Target, a heme-binding protein from Pseudomonadota: MDVSITQQILTWEAGQVICRTAVEKAEELGIRINVAVADKGGNLAAFLRMPEAFLHSIDIAIDKAYTAASFGFPTSDWEAIFTEEKMLEIGMPQRDRLVVFGGGIPIVIGDTTLGGIGVSGGSAEQDEICAQAGHAALEALAAS

Starting binder: GEYRVLVVDKNNKKDELIVDEDDLDDYAKKYKYVVVLEGLDEEDDSDEEEFIILFPDKDGEVSEIKFKRRKKR

Predicted starting complex, target first:
């Protein structure tokens, strides 16, 4: 019986590309964000703060990345989950570090989850758009 | 010319396609995003790769983000 497995760990260079691309999208949208990348273990792997981004959004972005890495689905998906299981809506948002609104997405290449991206600073929808831009840049790197 | 692209749909399903330059915006409007990987008619002797990501925006237009990396060994 094997007592361990091999796992791929997101490189800091890929994390940097994700963060930079998310910031570039935020500039296009006219918002100021914090963007965080968490690896599959939930560790902060990369982070960028735009000057004038809200200070409270620092931890929110980090927690969005953590939440998305942990559950493997976008943090915007919690709304549908709560519609199907109403008692979770009362309990889940009270969990430490759990973010249940948009702006966090899992990092997925092929069938492998490598971590999560979290963006905070605009609307939940704008935050998710910036995170998606970061993921698209990673897709380009992986496909080349 | 023609480009090799990666398209990603709203369900995160991926496909690689060959798309004429004149059709890129139409493809970008149909997908969550489109990554332009390379032009098939281009000479490329630079030390850098350039990637273009195309997104549909709220007004039904297409926005783009470009980034570069050094070519790897």
């Amino acid at each position: 019986m094997d007592v361990s497995i091999t796992q791929q760990i997101l490189t800091w260079e890929a994390g940097q590309v994700i963060c930079r691309t998310a910031v570039e999208k935020a500039e296009e949208l006219g918002i100021r964000i914090n963007v965080a990348v968490a690896d599959k273990g939930g560790n902060l792997a990369a982070f960028l703060r735009m000057p004038e981004a809200f200070l409270h959004s620092i931890d929110i972005a980090i927690d969005k990345a953590y939440t998305a890495a942990s559950f493997g689905f976008p943090t915007s998906d919690w709304e549908a989950i709560f519609t199907e299981e109403k008692m979770l809506e009362i309990g889940m948002p009270q969990r430490d570090r759990l973010v249940v609104f948009g702006g966090g997405i899992p990092i997925v290449i092929g069938d492998t989850t490598l971590g999560g991206i979290g963006v905070s600073g605009g609307s939940a929808e704008q935050d998710e758009i910036c995170a998606q831009a970061g993921h698209a840049a990673l897709e380009a790197l992986a496909a080349s | 010319g023609e480009y090799r692209v990666l398209v990603v749909d709203k369900n995160n399903k991926k496909d690689e396609l060959i798309v004429d330059e004149d059709d890129l915006d139409d493809y970008a409007k149909k997908y969550k995003y489109v990554v332009v990987l390379e032009g098939l008619d281009e000479e490329d002797d630079s030390d850098e790769e350039e990637f273009i990501i195309l997104f549909p925006d709220k007004d039904g237009e297409v926005s783009e983000i470009k980034f570069k990396r050094r070519k790897k060994r």

Every structure and outcome reported here came from computational prediction, not measurement.

## Variant 1

With binder mutations I to V at position 65 and K to R at position 66, interaction with the target was predicted to be essentially unaffected. Both sites lay in strand 5, and neither design settled into a reliable binding mode. The starting design remained the incumbent.

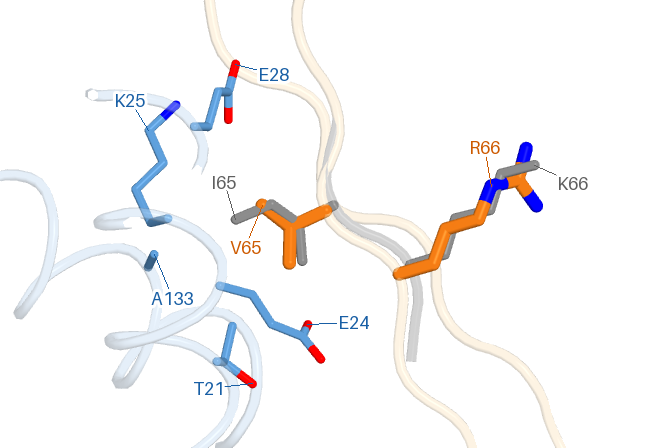
I to V at position 65 and K to R at position 66 (old side chains gray, new orange), with target T21, E24 and K25 (blue). These views use one predicted model apiece and draw its polar contacts as dashes; the text follows the consensus of the predictions, so the two can differ.

## Variant 2

For K to H at position 14 and K to N at position 32, the computed verdict was detrimental. Strands 2 and 3 each lost a positive charge, but there were no dependable contacts to explain the decline.

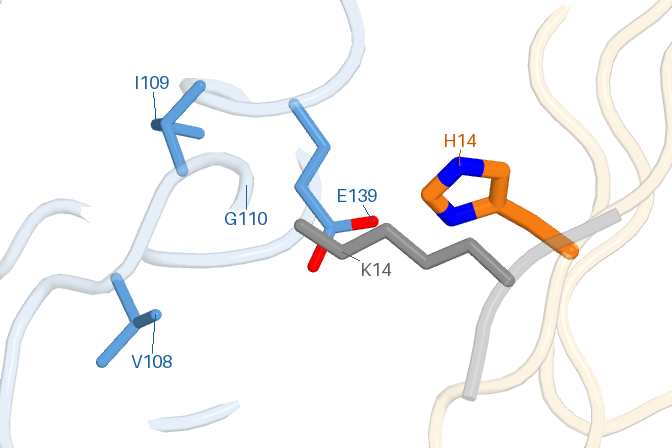
K to H at position 14, with target G110 and E139.

## Variant 3

Against the incumbent, Y to K at position 33 with E to A at position 49 gave weaker predicted binding. Strand 3 lost an aromatic ring and strand 4 a negative charge. With the binder's placement still uncertain, the cause was unclear.

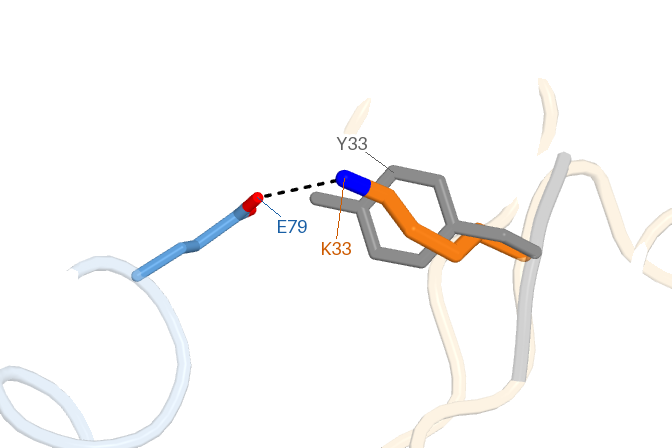
Y to K at position 33, with target E79 and the old binder laid onto the new pose.

## Variant 4

With K to R at position 32, E to T at position 49 and R to E at position 69, interaction was predicted to be favoured, and this variant became the incumbent. A defined interface emerged on the target's helices. Binder R32 packed against target Q132 and hydrogen-bonded to it, while binder E69, in strand 5, rested on target V17 and L141. Binder T49 made no lasting contact. Arginine's reach and hydrogen-bond donors may have suited the glutamine, though no mutation was tested alone.

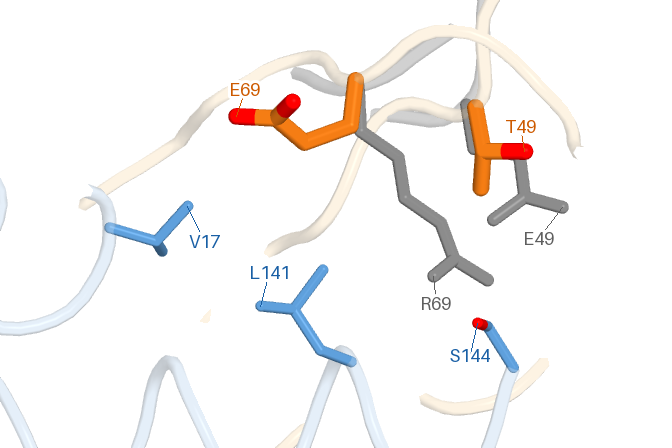
R to E at position 69 and E to T at position 49, with target V17, L141 and S144.

## Variant 5

For K to Y at position 14 and F to P at position 51, the predicted effect was severely detrimental. Binder K14 had formed a salt bridge with target E139, and binder F51 had covered target A140, L141 and S144. Now the binder could not be reliably placed. Tyrosine lacks lysine's charge and proline disrupts strand hydrogen bonding, so either could have contributed.

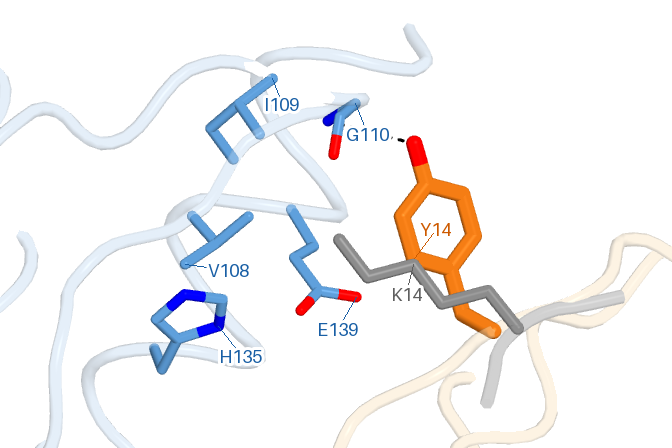
K to Y at position 14, with target H135 and E139.

## Variant 6

Compared with the incumbent, R to K at position 32 plus E to R at position 69 was predicted to bind more weakly. These reversions lost the defined interface, including their contacts with target Q132, V17 and L141. Binder T49 was evidently insufficient alone.

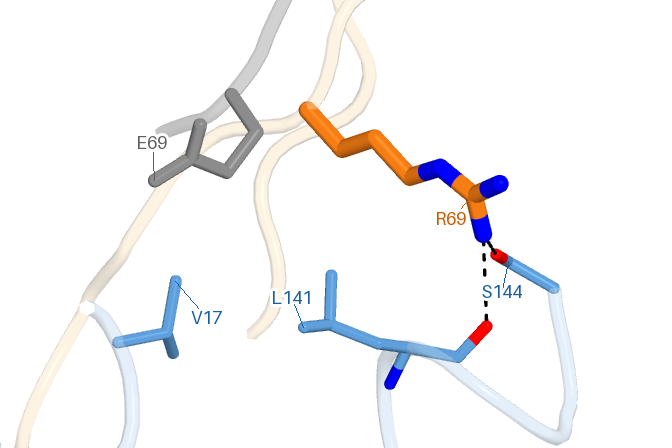
E to R at position 69, with target V17, L141 and S144.

## Variant 7

With F to Y at position 51 and F to M at position 55, modelled interaction was favoured, and both strand 4 mutations were kept. Binder Y51 preserved the ring's packing and added a hydrogen bond to target S144, as a hydroxyl allows. Binder M55 lay against target K25 and A133, where phenylalanine had met A133 and A136, perhaps reflecting methionine's flexibility. Binder V35 also gained contact with target A136.

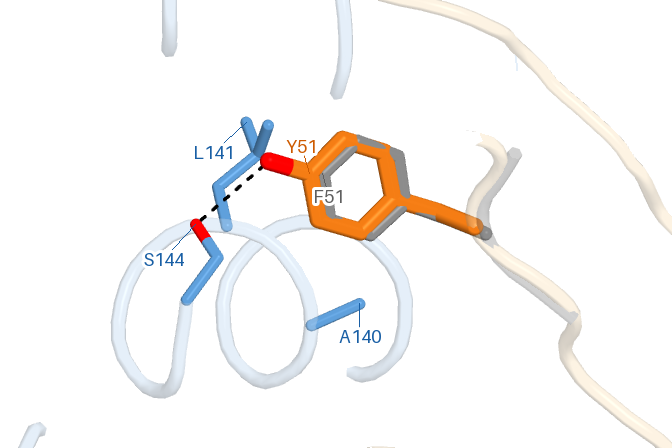
F to Y at position 51, with target A140, L141 and S144.

## Variant 8

For I to V at position 52 and M to Y at position 55, the computed verdict was strongly detrimental. No convincing binding mode survived. Binder I52 had lacked a steady target partner, whereas binder M55 had touched target K25 and A133. A rigid, polar ring may have fitted poorly there, although trimming position 52 could have disturbed the fold.

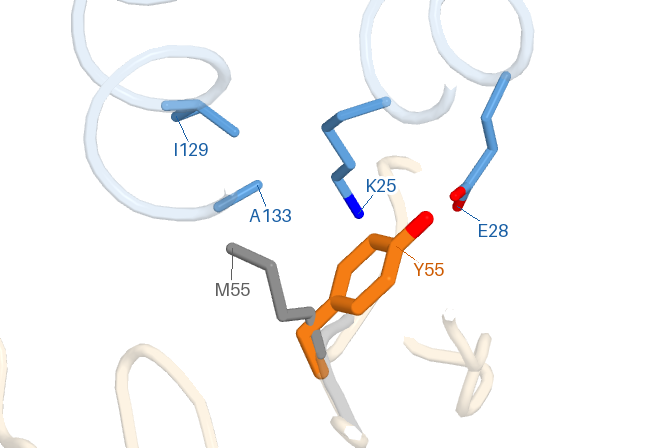
M to Y at position 55, laid onto the earlier design's pose, with target K25, I129 and A133.

## Variant 9

Against the incumbent, P to A at position 56 with E to V at position 69 gave stronger predicted binding, and both were carried forward. Binder position 69 shifted from target V17 to L141, a natural partner for nonpolar valine. Binder position 56 lost its backbone hydrogen bond to target K25, but binder D57 no longer sat near the like-charged target E28. Better hydrophobic matching or reduced repulsion may have outweighed the lost bond.

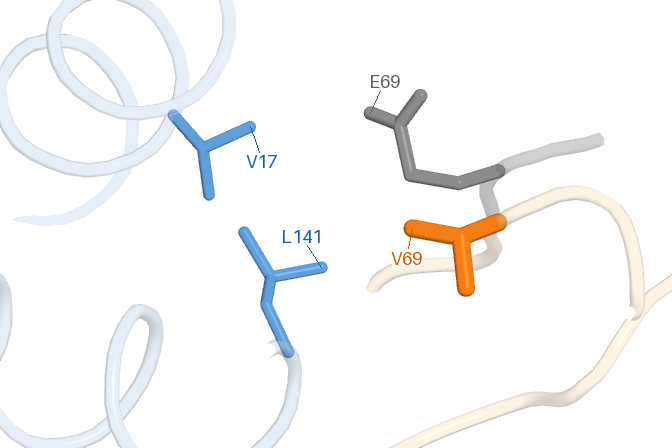
E to V at position 69, with target V17 and L141.

## Variant 10

With Y to E at position 33 and E to P at position 64, interaction was predicted to be heavily disfavoured, and the binder's placement became uncertain. Binder Y33 had hydrogen-bonded to target H135 and packed against target A136 and E139, so glutamate there may have been repelled by E139. Binder E64 had made no stable target contact, but proline could have distorted strand 5.

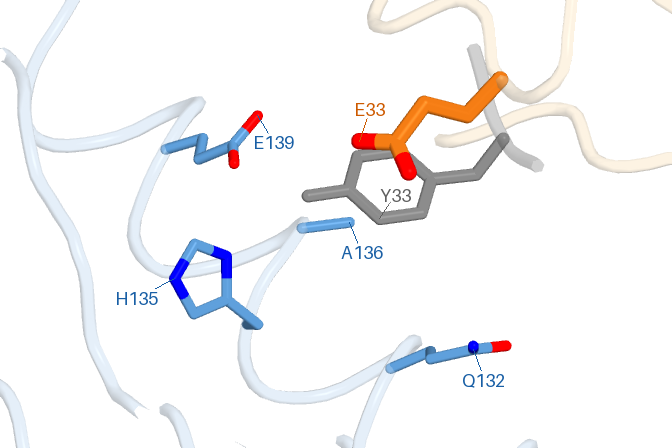
Y to E at position 33, with target H135, A136 and E139.

## Variant 11

For E to R at position 16 and V to S at position 35, the modelled effect was sharply detrimental, leaving no trustworthy interface. Binder E16, in strand 2, had only grazed target A143, while binder V35 had covered target A136 and A140. Polar serine plausibly suited those alanines poorly, though the charge reversal could also have mattered.

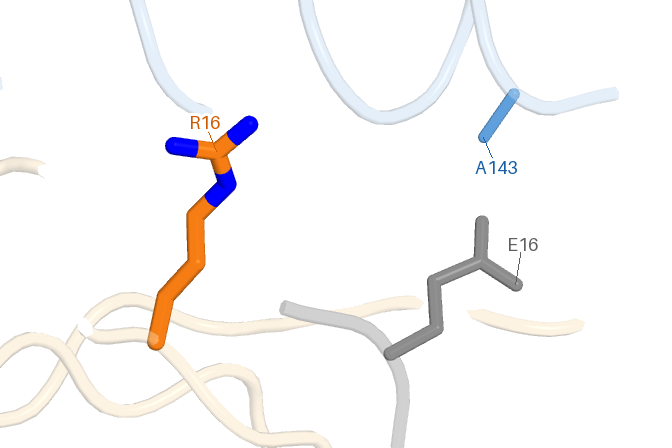
E to R at position 16, laid onto the earlier design's pose, with target A143.

## Variant 12

Relative to the incumbent, I to V at position 65 with K to S at position 68 was predicted to bind more strongly, and took its place. The smaller binder V65 kept target E24 and K25 but released T21. Binder position 68 had no steady partner before or after. Binder M55 gained target I129 and binder S63 gained target E28, while binder Y33 lost target H135 and E139, suggesting that the sheet had resettled. The same valine had brought no gain in variant 1, so the background or accompanying mutation probably mattered.

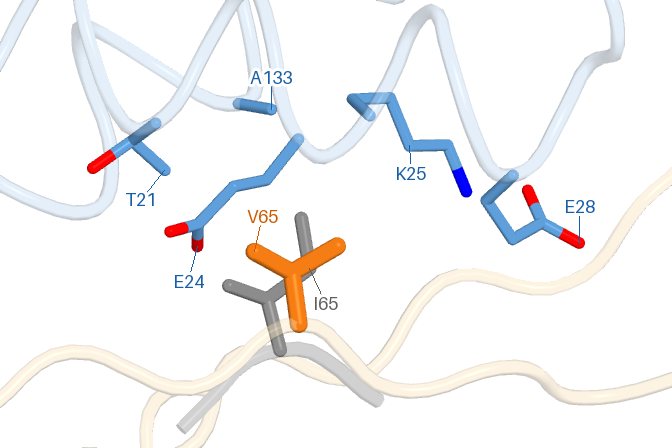
I to V at position 65, with target T21, E24, K25 and E28.

## Variant 13

With M to L at position 55, K to R at position 66 and F to I at position 67, computed interaction was strongly disfavoured, and the binding mode became unclear. Binder F67 had spanned target V17, A137, A140 and L141, a hydrophobic patch that isoleucine may have underfilled. Branched leucine might also have missed methionine's fit against target K25, I129 and A133. Binder K66 had merely brushed target E24.

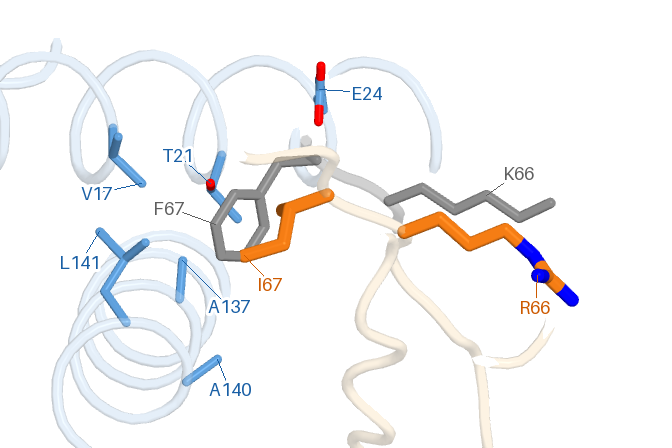
F to I at position 67 and K to R at position 66, with target V17, E24, A137, A140 and L141.

## Variant 14

For E to R at position 16 and Y to F at position 33, the predicted verdict was highly detrimental, with no reliable placement. Phenylalanine should have been able to preserve binder Y33's packing against target A136, so the contacts explained little. The arginine shared with variant 11 was a suspect, but was never isolated.

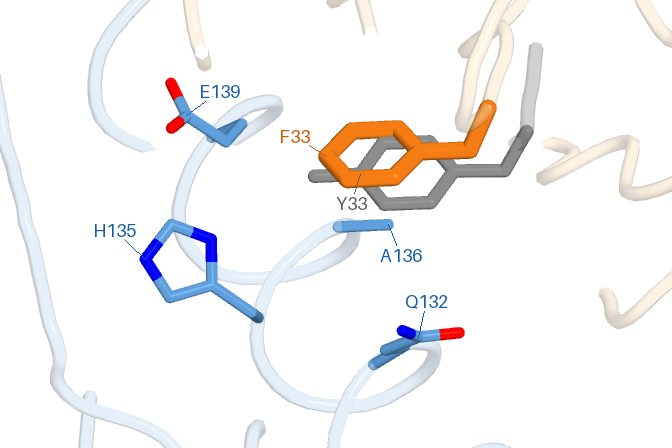
Y to F at position 33, with target H135, A136 and E139.

## Variant 15

Against the incumbent, K to Y at position 14, D to E at position 22 and R to K at position 32 gave weaker predicted binding. Binder Y14 only skimmed target G110 and E139, losing the salt bridge, and binder K32 lost arginine's contact with target Q132. Position 22, in the binder's helix, still had no steady partner. A new hydrogen bond from binder Y33 to target E139 apparently did not compensate.

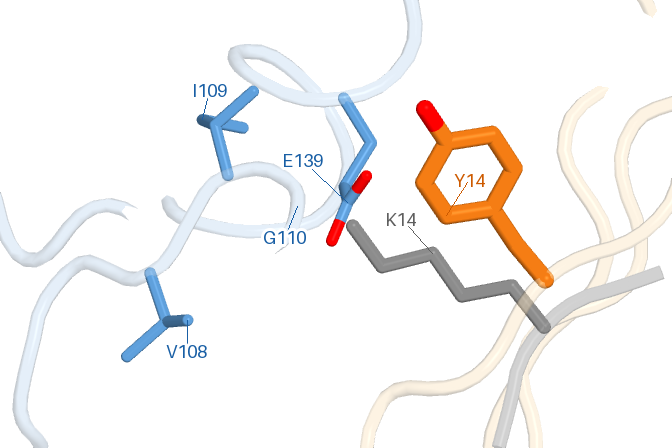
K to Y at position 14, with target G110 and E139.

## Variant 16

With K to R at position 14, L to S at position 37 and K to Q at position 66, interaction was predicted to be greatly disfavoured. Binder R14 kept the salt bridge to target E139, and binder Q66 still brushed target E24. Binder S37, in strand 3, lost leucine's packing against target A140 and A143, making it the likeliest cause. Binder Y51 also lost its bond to target S144, and binder F67 its contact with target L141.

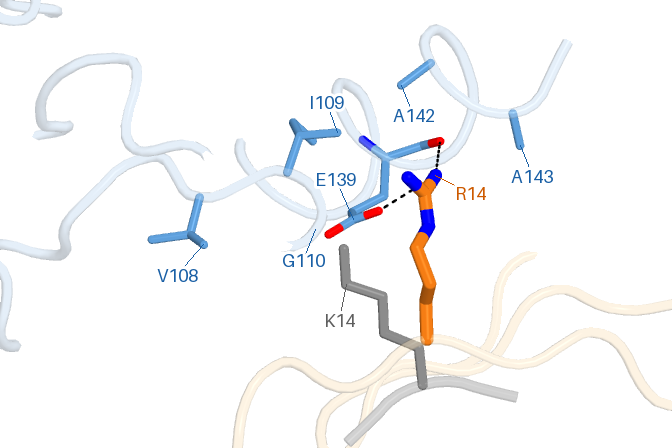
K to R at position 14, with target E139, A142 and A143.

## What the target wanted

Variant 12 was the best design, predicted to bind far better than the start and with a confidently modelled interface. It combined the mutations of variants 4, 7, 9 and 12, with valine superseding glutamate at position 69.

Final binder: GEYRVLVVDKNNKKDELIVDEDDLDDYAKKYRYVVVLEGLDEEDDSDETEYIILMADKDGEVSEVKFSVRKKR

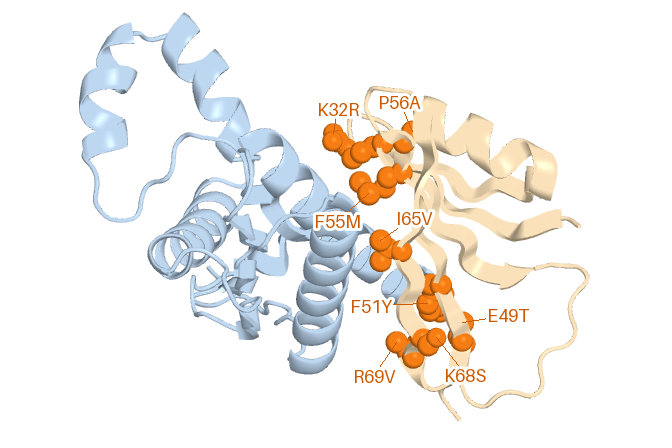
The final complex, with the target pale blue, the binder pale orange and side chains that differ from the start as orange spheres.

The predictions favoured a sheet presenting nonpolar side chains to the target's alanine-rich helix. Binder Y33, V35, L37 and I53 covered target A136, A137, A140 and A143, while aromatic F67 and compact V69 on the binder met the patch around target L141. Flexible methionine appeared to suit binder position 55, valine position 65, and a hydrogen-bonding ring position 51.

Around that core, the preferred design paired binder K14 and K58 with target E139 and E125 through salt bridges. Binder R32 rested against target Q132, and binder S63 hydrogen-bonded to target K25 and E28.

Although the mutations came in groups, the predictions argued against serine at binder positions 35 and 37, charge at 33, arginine at 16, loss of the positive charge at 14 or the ring at 67, and new prolines within the strands.